Mutating a minibinder against a DUF721 domain-containing protein

The target was a DUF721 domain-containing protein from Comamonadaceae.

Target sequence: MEAPYLAHFAERIGISNSLRIAIDDVLPIGIRAYVKAGPWDEGNWCLLAENNSVAAKLRQLQPTLEAHLRTKGWDIKSTRIKVVKTDNA

Starting binder sequence: SNFSIKEIKFLIETAAEFAIEIPGITDLAEELIKEVKKLKKVDPEALGKTLGKMYDLFVEAAINDKEDVDEEKLKELLKELIKIVKAGQ

Modelled complex:
């Protein structure tokens, strides 16, 4: 018997990671290390910003990020930006 | 459909990283990351069900804007996940 719940979890993680890779070349080089893949669900994607300054930049970029992903063939309904705290904060 | 132990560790660590950003939850998430390093095997069905419930909480908080994450439920799921991981060391 397969483990369908684990496979589904892994698939959602994999999609989010693929989206993070797909936007890398649109992100300014200085913020790339501070942007992480977050939850993805049914076309809605959350990006994790390691501080408020990075989040503000991401919010300015959201239309560009979404258009870029759609041009690459992703069916994106929305993106969201959530600020996270890092271990070195 | 089959997952190596390395892939399982990655999936668990990813879930813990989502939780680290939540004040009051950080210590449990850090404990899970520490314990998962010692993991040798796991019940993939139990793991997948617990991870799935955790992911749904993150989706509700990050994407659906229904409310902040249910911290009490998240703590319960993290403790369950730590128990599953410890059983597989």
């Amino acid at each position: 018997m397969e483990a369908p719940y684990l496979a589904h979890f892994a698939e959602r993680i994999g999609i989010s990671n693929s989206l993070r890779i797909a936007i890398d070349d649109v992100l300014p080089i200085g913020i790339r290390a501070y942007v992480k893949a977050g939850p993805w669900d049914e076309g809605n994607w959350c990006l994790l910003a390691e501080n408020n300054s990075v989040a503000a930049k991401l919010r300015q970029l959201q239309p560009t990020l979404e258009a870029h992903l759609r041009t690459k063939g992703w069916d994106i309904k929305s993106t969201r930006i959530k600020v996270v705290k890092t271990d070195n904060a | 459909s089959n997952f190596s132990i390395k892939e399982i560790k990655f999936l668990i660590e990813t879930a813990a990283e989502f939780a680290i950003e939540i004040p009051g939850i950080t210590d449990l998430a850090e404990e899970l990351i520490k314990e998962v390093k010692k993991l040798k095997k796991v019940d993939p069905e139990a793991l997948g069900k617990t991870l799935g419930k955790m992911y749904d909480l993150f989706v509700e908080a990050a994407i659906n804007d229904k409310e902040d994450v249910d911290e009490e439920k998240l703590k319960e799921l993290l403790k369950e996940l730590i128990k599953i991981v410890k059983a597989g060391q």

Nothing here was measured, and all structures and outcomes were computed predictions.

The first variant, F18W in helix 1 of the binder, was predicted to boost binding. Phenylalanine had rested against target I13 and G38. Tryptophan kept both, reached P39 and hydrogen-bonded to the backbone of A37. Its broader ring, with an NH donor, may have helped seat the helix in this particular design, without necessarily being essential. This variant became the current lead.

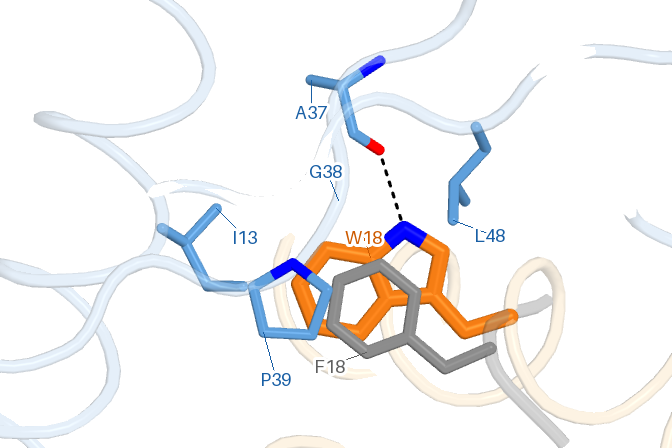
F18W, with the old side chain in gray, the new in orange, and target I13, A37, G38, P39 and L48 in blue. Only one of the repeated predictions is pictured each time, with dashes for its possible hydrogen bonds; the discussion ignores those that don't recur across predictions.

With P23F added at the end of helix 1, the modelled interaction got stronger. Proline had only grazed target N88, and phenylalanine only grazed K85. Nearby, however, binder E21 gained contact with target L48 and a backbone-to-backbone hydrogen bond with K85, and binder I22 met target P39, while binder Y55 lost target I13. Removing the rigid proline plausibly let this stretch settle against the target. The current lead now carried F18W/P23F.

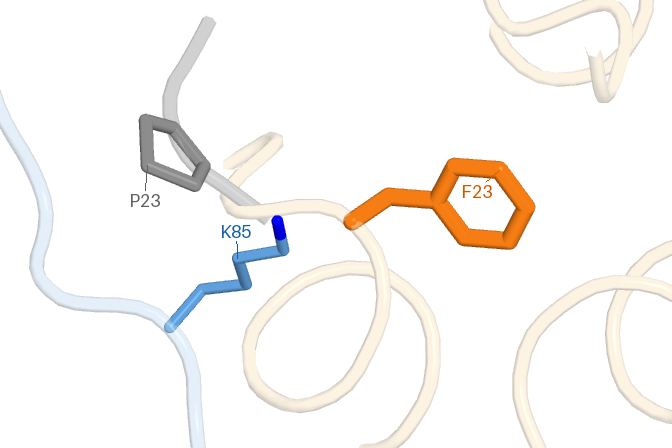
P23F near target K85, with the old binder overlaid on the new pose.

P44L, in helix 3, ranked level with the current lead and was not kept. Leucine retained proline's contact with target A3 and extended to L6, but that extra nonpolar contact apparently added little.

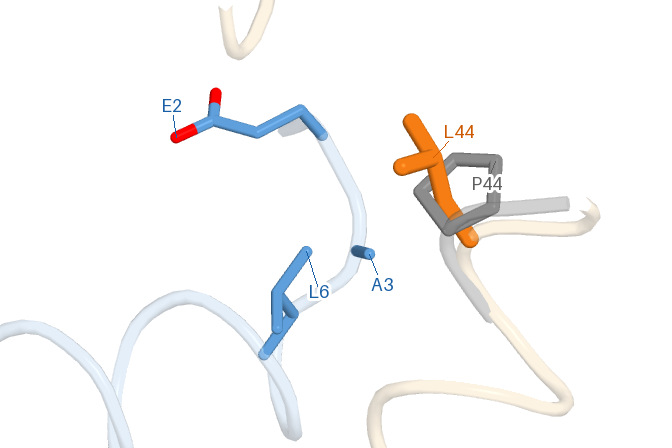
P44L beside target E2, A3 and L6.

N2D, in the binder's N-terminal loop, was expected neither to help nor to hurt. Asparagine had brushed target E2, whereas aspartate, which shares that residue's negative charge, found no lasting partner. There was probably little to lose, and N2 stayed.

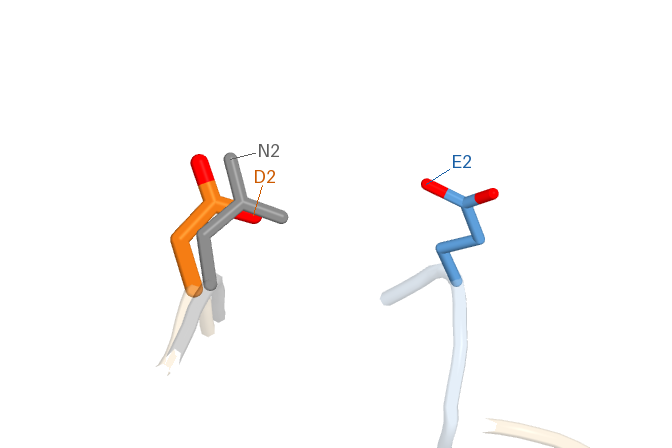
N2D near target E2.

E21L, in helix 1, left predicted binding essentially unchanged. Like glutamate, leucine lay against target K36, L48 and V84 and held the backbone hydrogen bond to K85, which requires no particular side-chain group. Binder I22 also reached target L48, but the mutation was set aside.

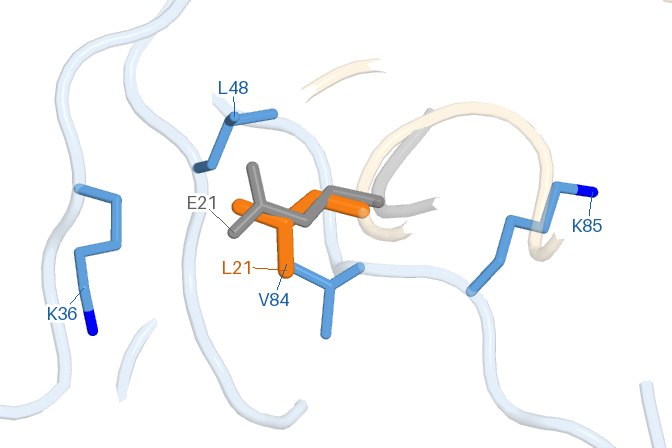
E21L among target K36, L48, V84 and K85.

The helix 1 variant F10N ranked about the same as the current lead. Phenylalanine had skimmed target I13 and N17, and asparagine made no consistent contact. The ring seemed peripheral to the interface, though it remained in the design.

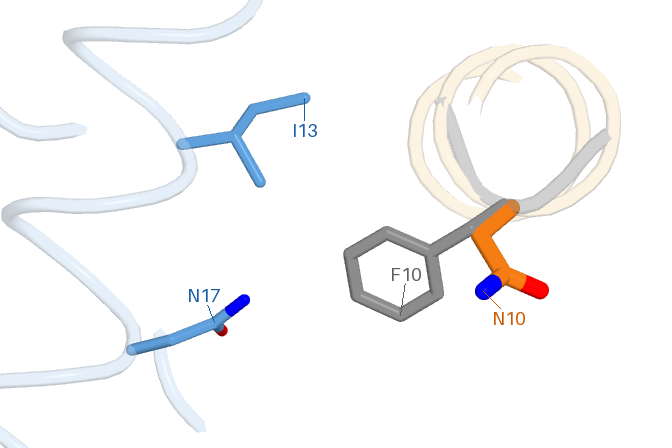
F10N near target I13 and N17.

Back in the N-terminal loop, N2L made no appreciable difference to the modelled interaction. Leucine touched target E2 as lightly as asparagine had, and an acidic neighbor offers a hydrophobic side chain little. The binder kept N2.

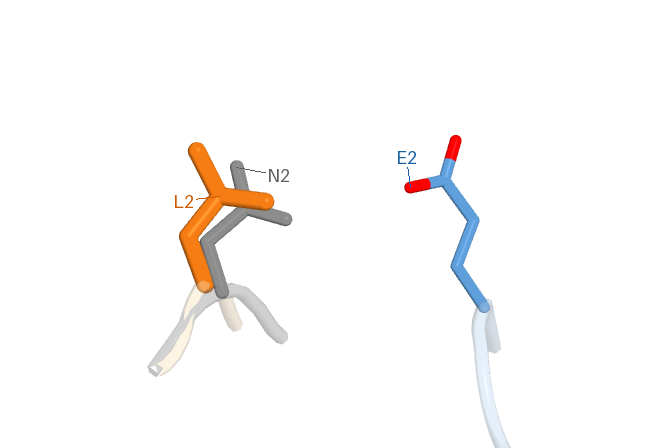
N2L near target E2.

E21D was predicted to be neutral for binding. The shorter acid formed a salt bridge with target K36 and preserved the V84 contact and K85 backbone bond, but no longer reached L48. The gain and loss may have cancelled, or both may have been minor. It was not adopted.

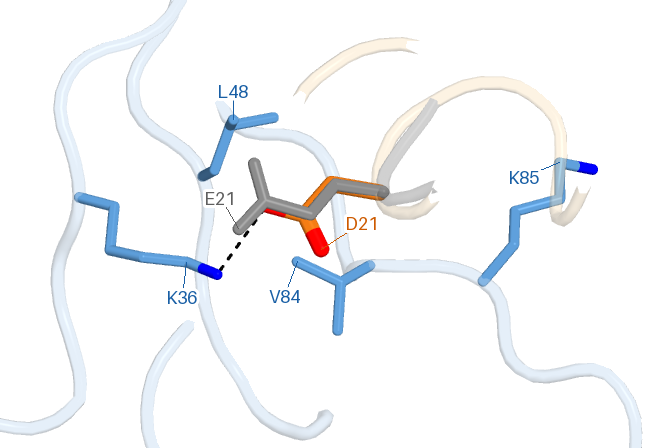
E21D with target K36, L48, V84 and K85.

Trimming a helix 3 side chain with K49A did not shift the ranking. Lysine had lain against target Y5, as its long aliphatic stem allows, while alanine scarcely reached it. That contact appeared dispensable, and the current lead stood.

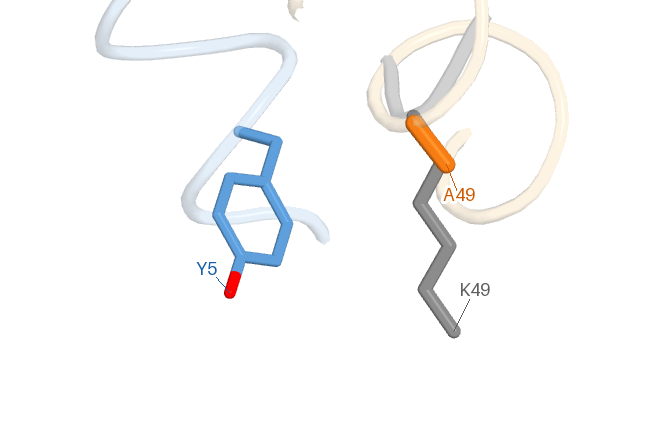
K49A beside target Y5.

With A62V, also in helix 3, the modelled interaction held steady. Valine kept alanine's contacts with target P39 and C46 and added K82. The site seemed to have room for a branched side chain without rewarding it, so alanine remained.

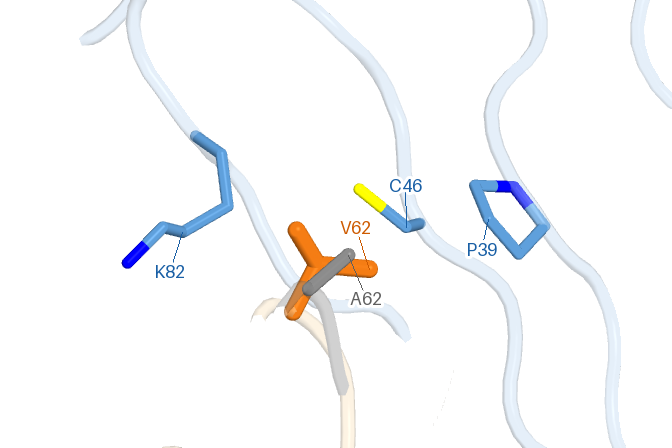
A62V with target P39, C46 and K82.

F23L ranked alongside the current lead without replacing it. Leucine, like phenylalanine, made only glancing contact with target K85, and binder I22 picked up target L48. This supported the idea that P23F had helped by removing proline more than by supplying an aromatic ring.

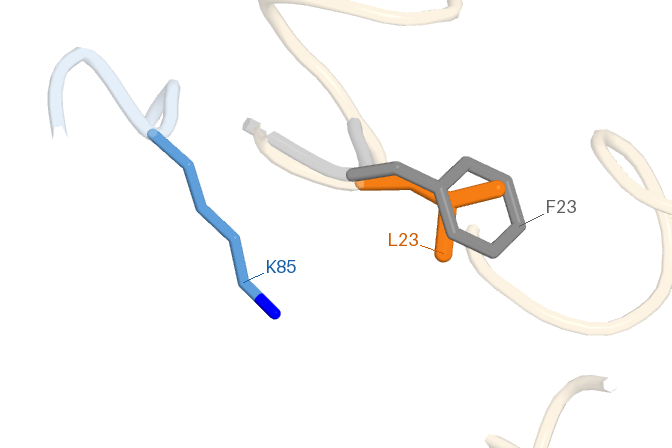
F23L near target K85.

L11F, in helix 1, was expected to have little effect. Leucine had nestled against L6, F9, A10 and I13 on the target's helix, and phenylalanine kept all but I13. This nonpolar face seemed to accept either hydrophobic shape. The binder retained L11.

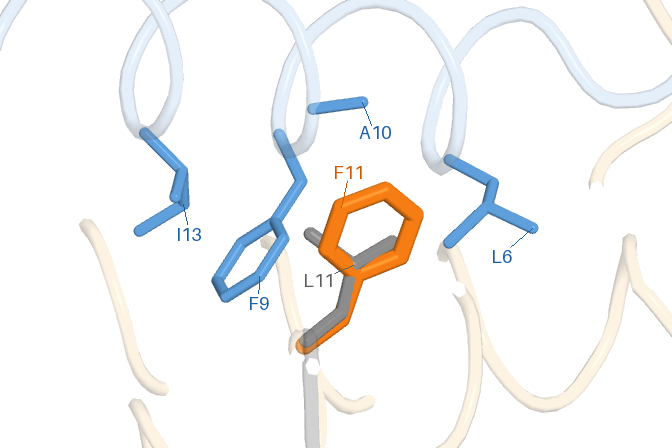
L11F against target L6, F9, A10 and I13.

W18L was predicted neither to boost nor to diminish binding. Leucine gave up tryptophan's hydrogen bond and sat only loosely near target I13, A37, G38, P39 and L48. Meanwhile, binder Y55 regained target I13 and binder D56 formed a salt bridge with target R12, possibly compensating. Tryptophan was carried forward.

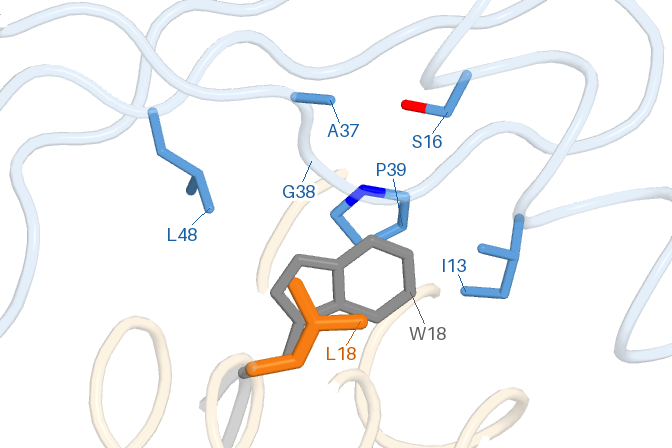
W18L with target I13, S16, A37, G38, P39 and L48.

The ranking was likewise unmoved by I22L in helix 1. Leucine stayed on target P39 and traded K82 for L48, while binder D65 gained a salt bridge with target K82. The two isomers looked interchangeable here, and isoleucine stayed.

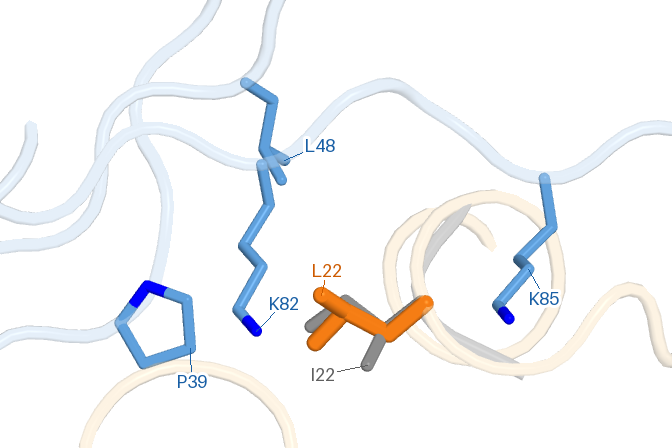
I22L with target P39, L48, K82 and K85.

The reversion W18F left the modelled interaction about as strong as in the current lead. Phenylalanine lost the hydrogen bond to target A37 but covered I13, G38, P39 and L48, and binder Y55 again met target I13. Tryptophan's earlier advantage was thus no longer evident with P23F present, perhaps because both mutations helped seat the same stretch of helix. The current lead was unchanged.

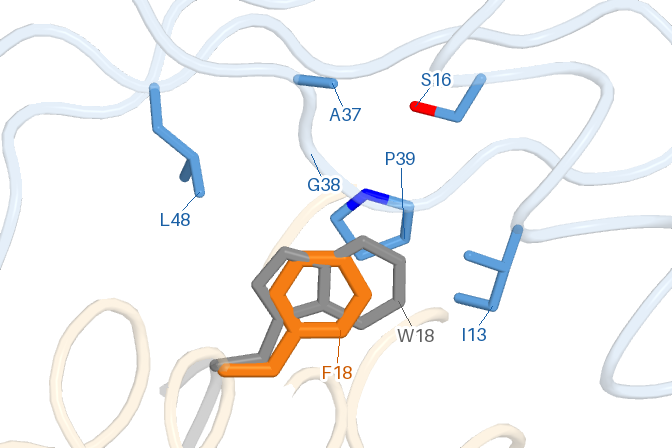
W18F with target I13, S16, A37, G38, P39 and L48.

K49D, a charge reversal in helix 3, had no clear effect on predicted binding and was not retained. Aspartate made only faint contact with target Y5, where lysine had rested, and binder E45 gained target A3. Together with K49A, this suggested that neither length nor charge mattered much here.

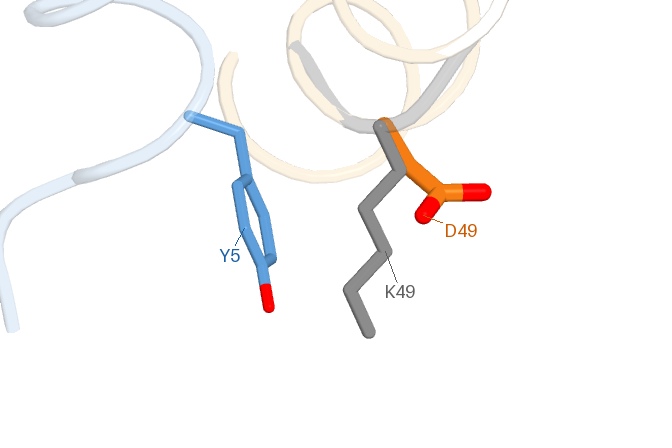
K49D beside target Y5.

E21S ranked on a par with the current lead and was not taken up. Serine shed glutamate's contacts with target K36 and L48 but kept V84 and the backbone hydrogen bond to K85. Every residue tried here in the current lead shared those features, suggesting that backbone placement mattered more than the side chain.

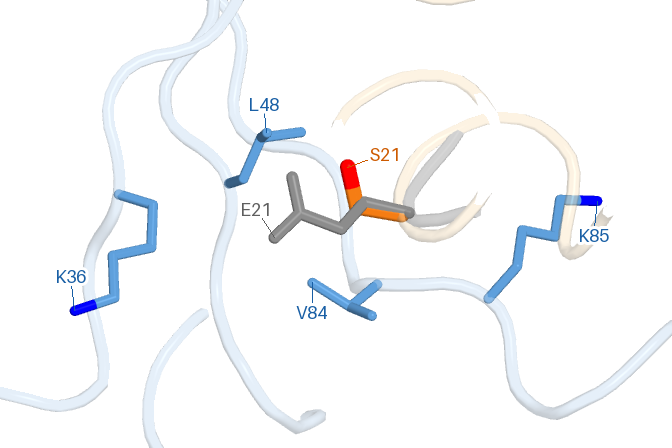
E21S with target K36, L48, V84 and K85.

The best design overall was F18W/P23F, which ranked far higher than the starting binder and had a confidently predicted interface.

Final binder sequence: SNFSIKEIKFLIETAAEWAIEIFGITDLAEELIKEVKKLKKVDPEALGKTLGKMYDLFVEAAINDKEDVDEEKLKELLKELIKIVKAGQ

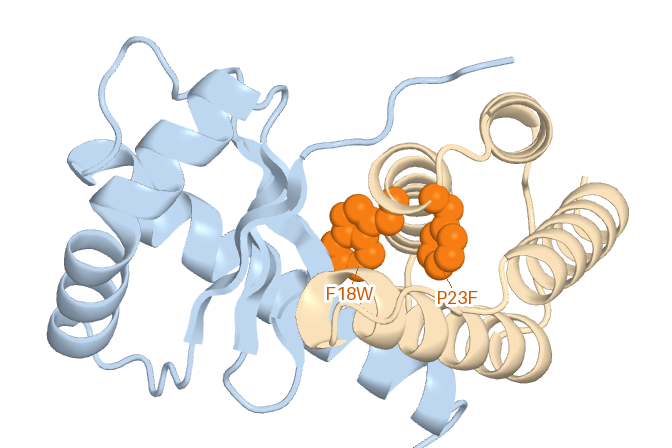
The final complex, with the target in pale blue, the binder in pale orange and the F18W/P23F side chains as orange spheres.

The predictions favored a binder that covered the target's helical face at L6, F9, A10 and I13 with largely nonpolar side chains, supplied by binder F3, L11, T14, L47 and L51. Around target P39 and W40, binder Y55 provided an aromatic ring and a hydrogen bond to the W40 backbone, with the binder's aliphatic V59, A62 and I63 alongside. Of these positions only 11 and 62 were varied, and each tolerated a larger hydrophobic residue, so the needs of the others were inferred from contacts alone.

The predicted gains came from the later part of helix 1. Tryptophan at binder position 18 suited the patch at target I13 and A37 to P39, although phenylalanine or leucine served as well once P23F was present. Position 22 accepted isoleucine or leucine against target P39, and position 23 accepted phenylalanine or leucine. Position 21 took acidic, small polar or nonpolar side chains while its backbone paired with target K85.

The main thing the predictions argued against was proline at binder position 23. They also gave little reason to pursue isolated extra contacts, since neither added bulk at binder positions 44 and 62 nor a salt bridge to target K36 was expected to strengthen binding.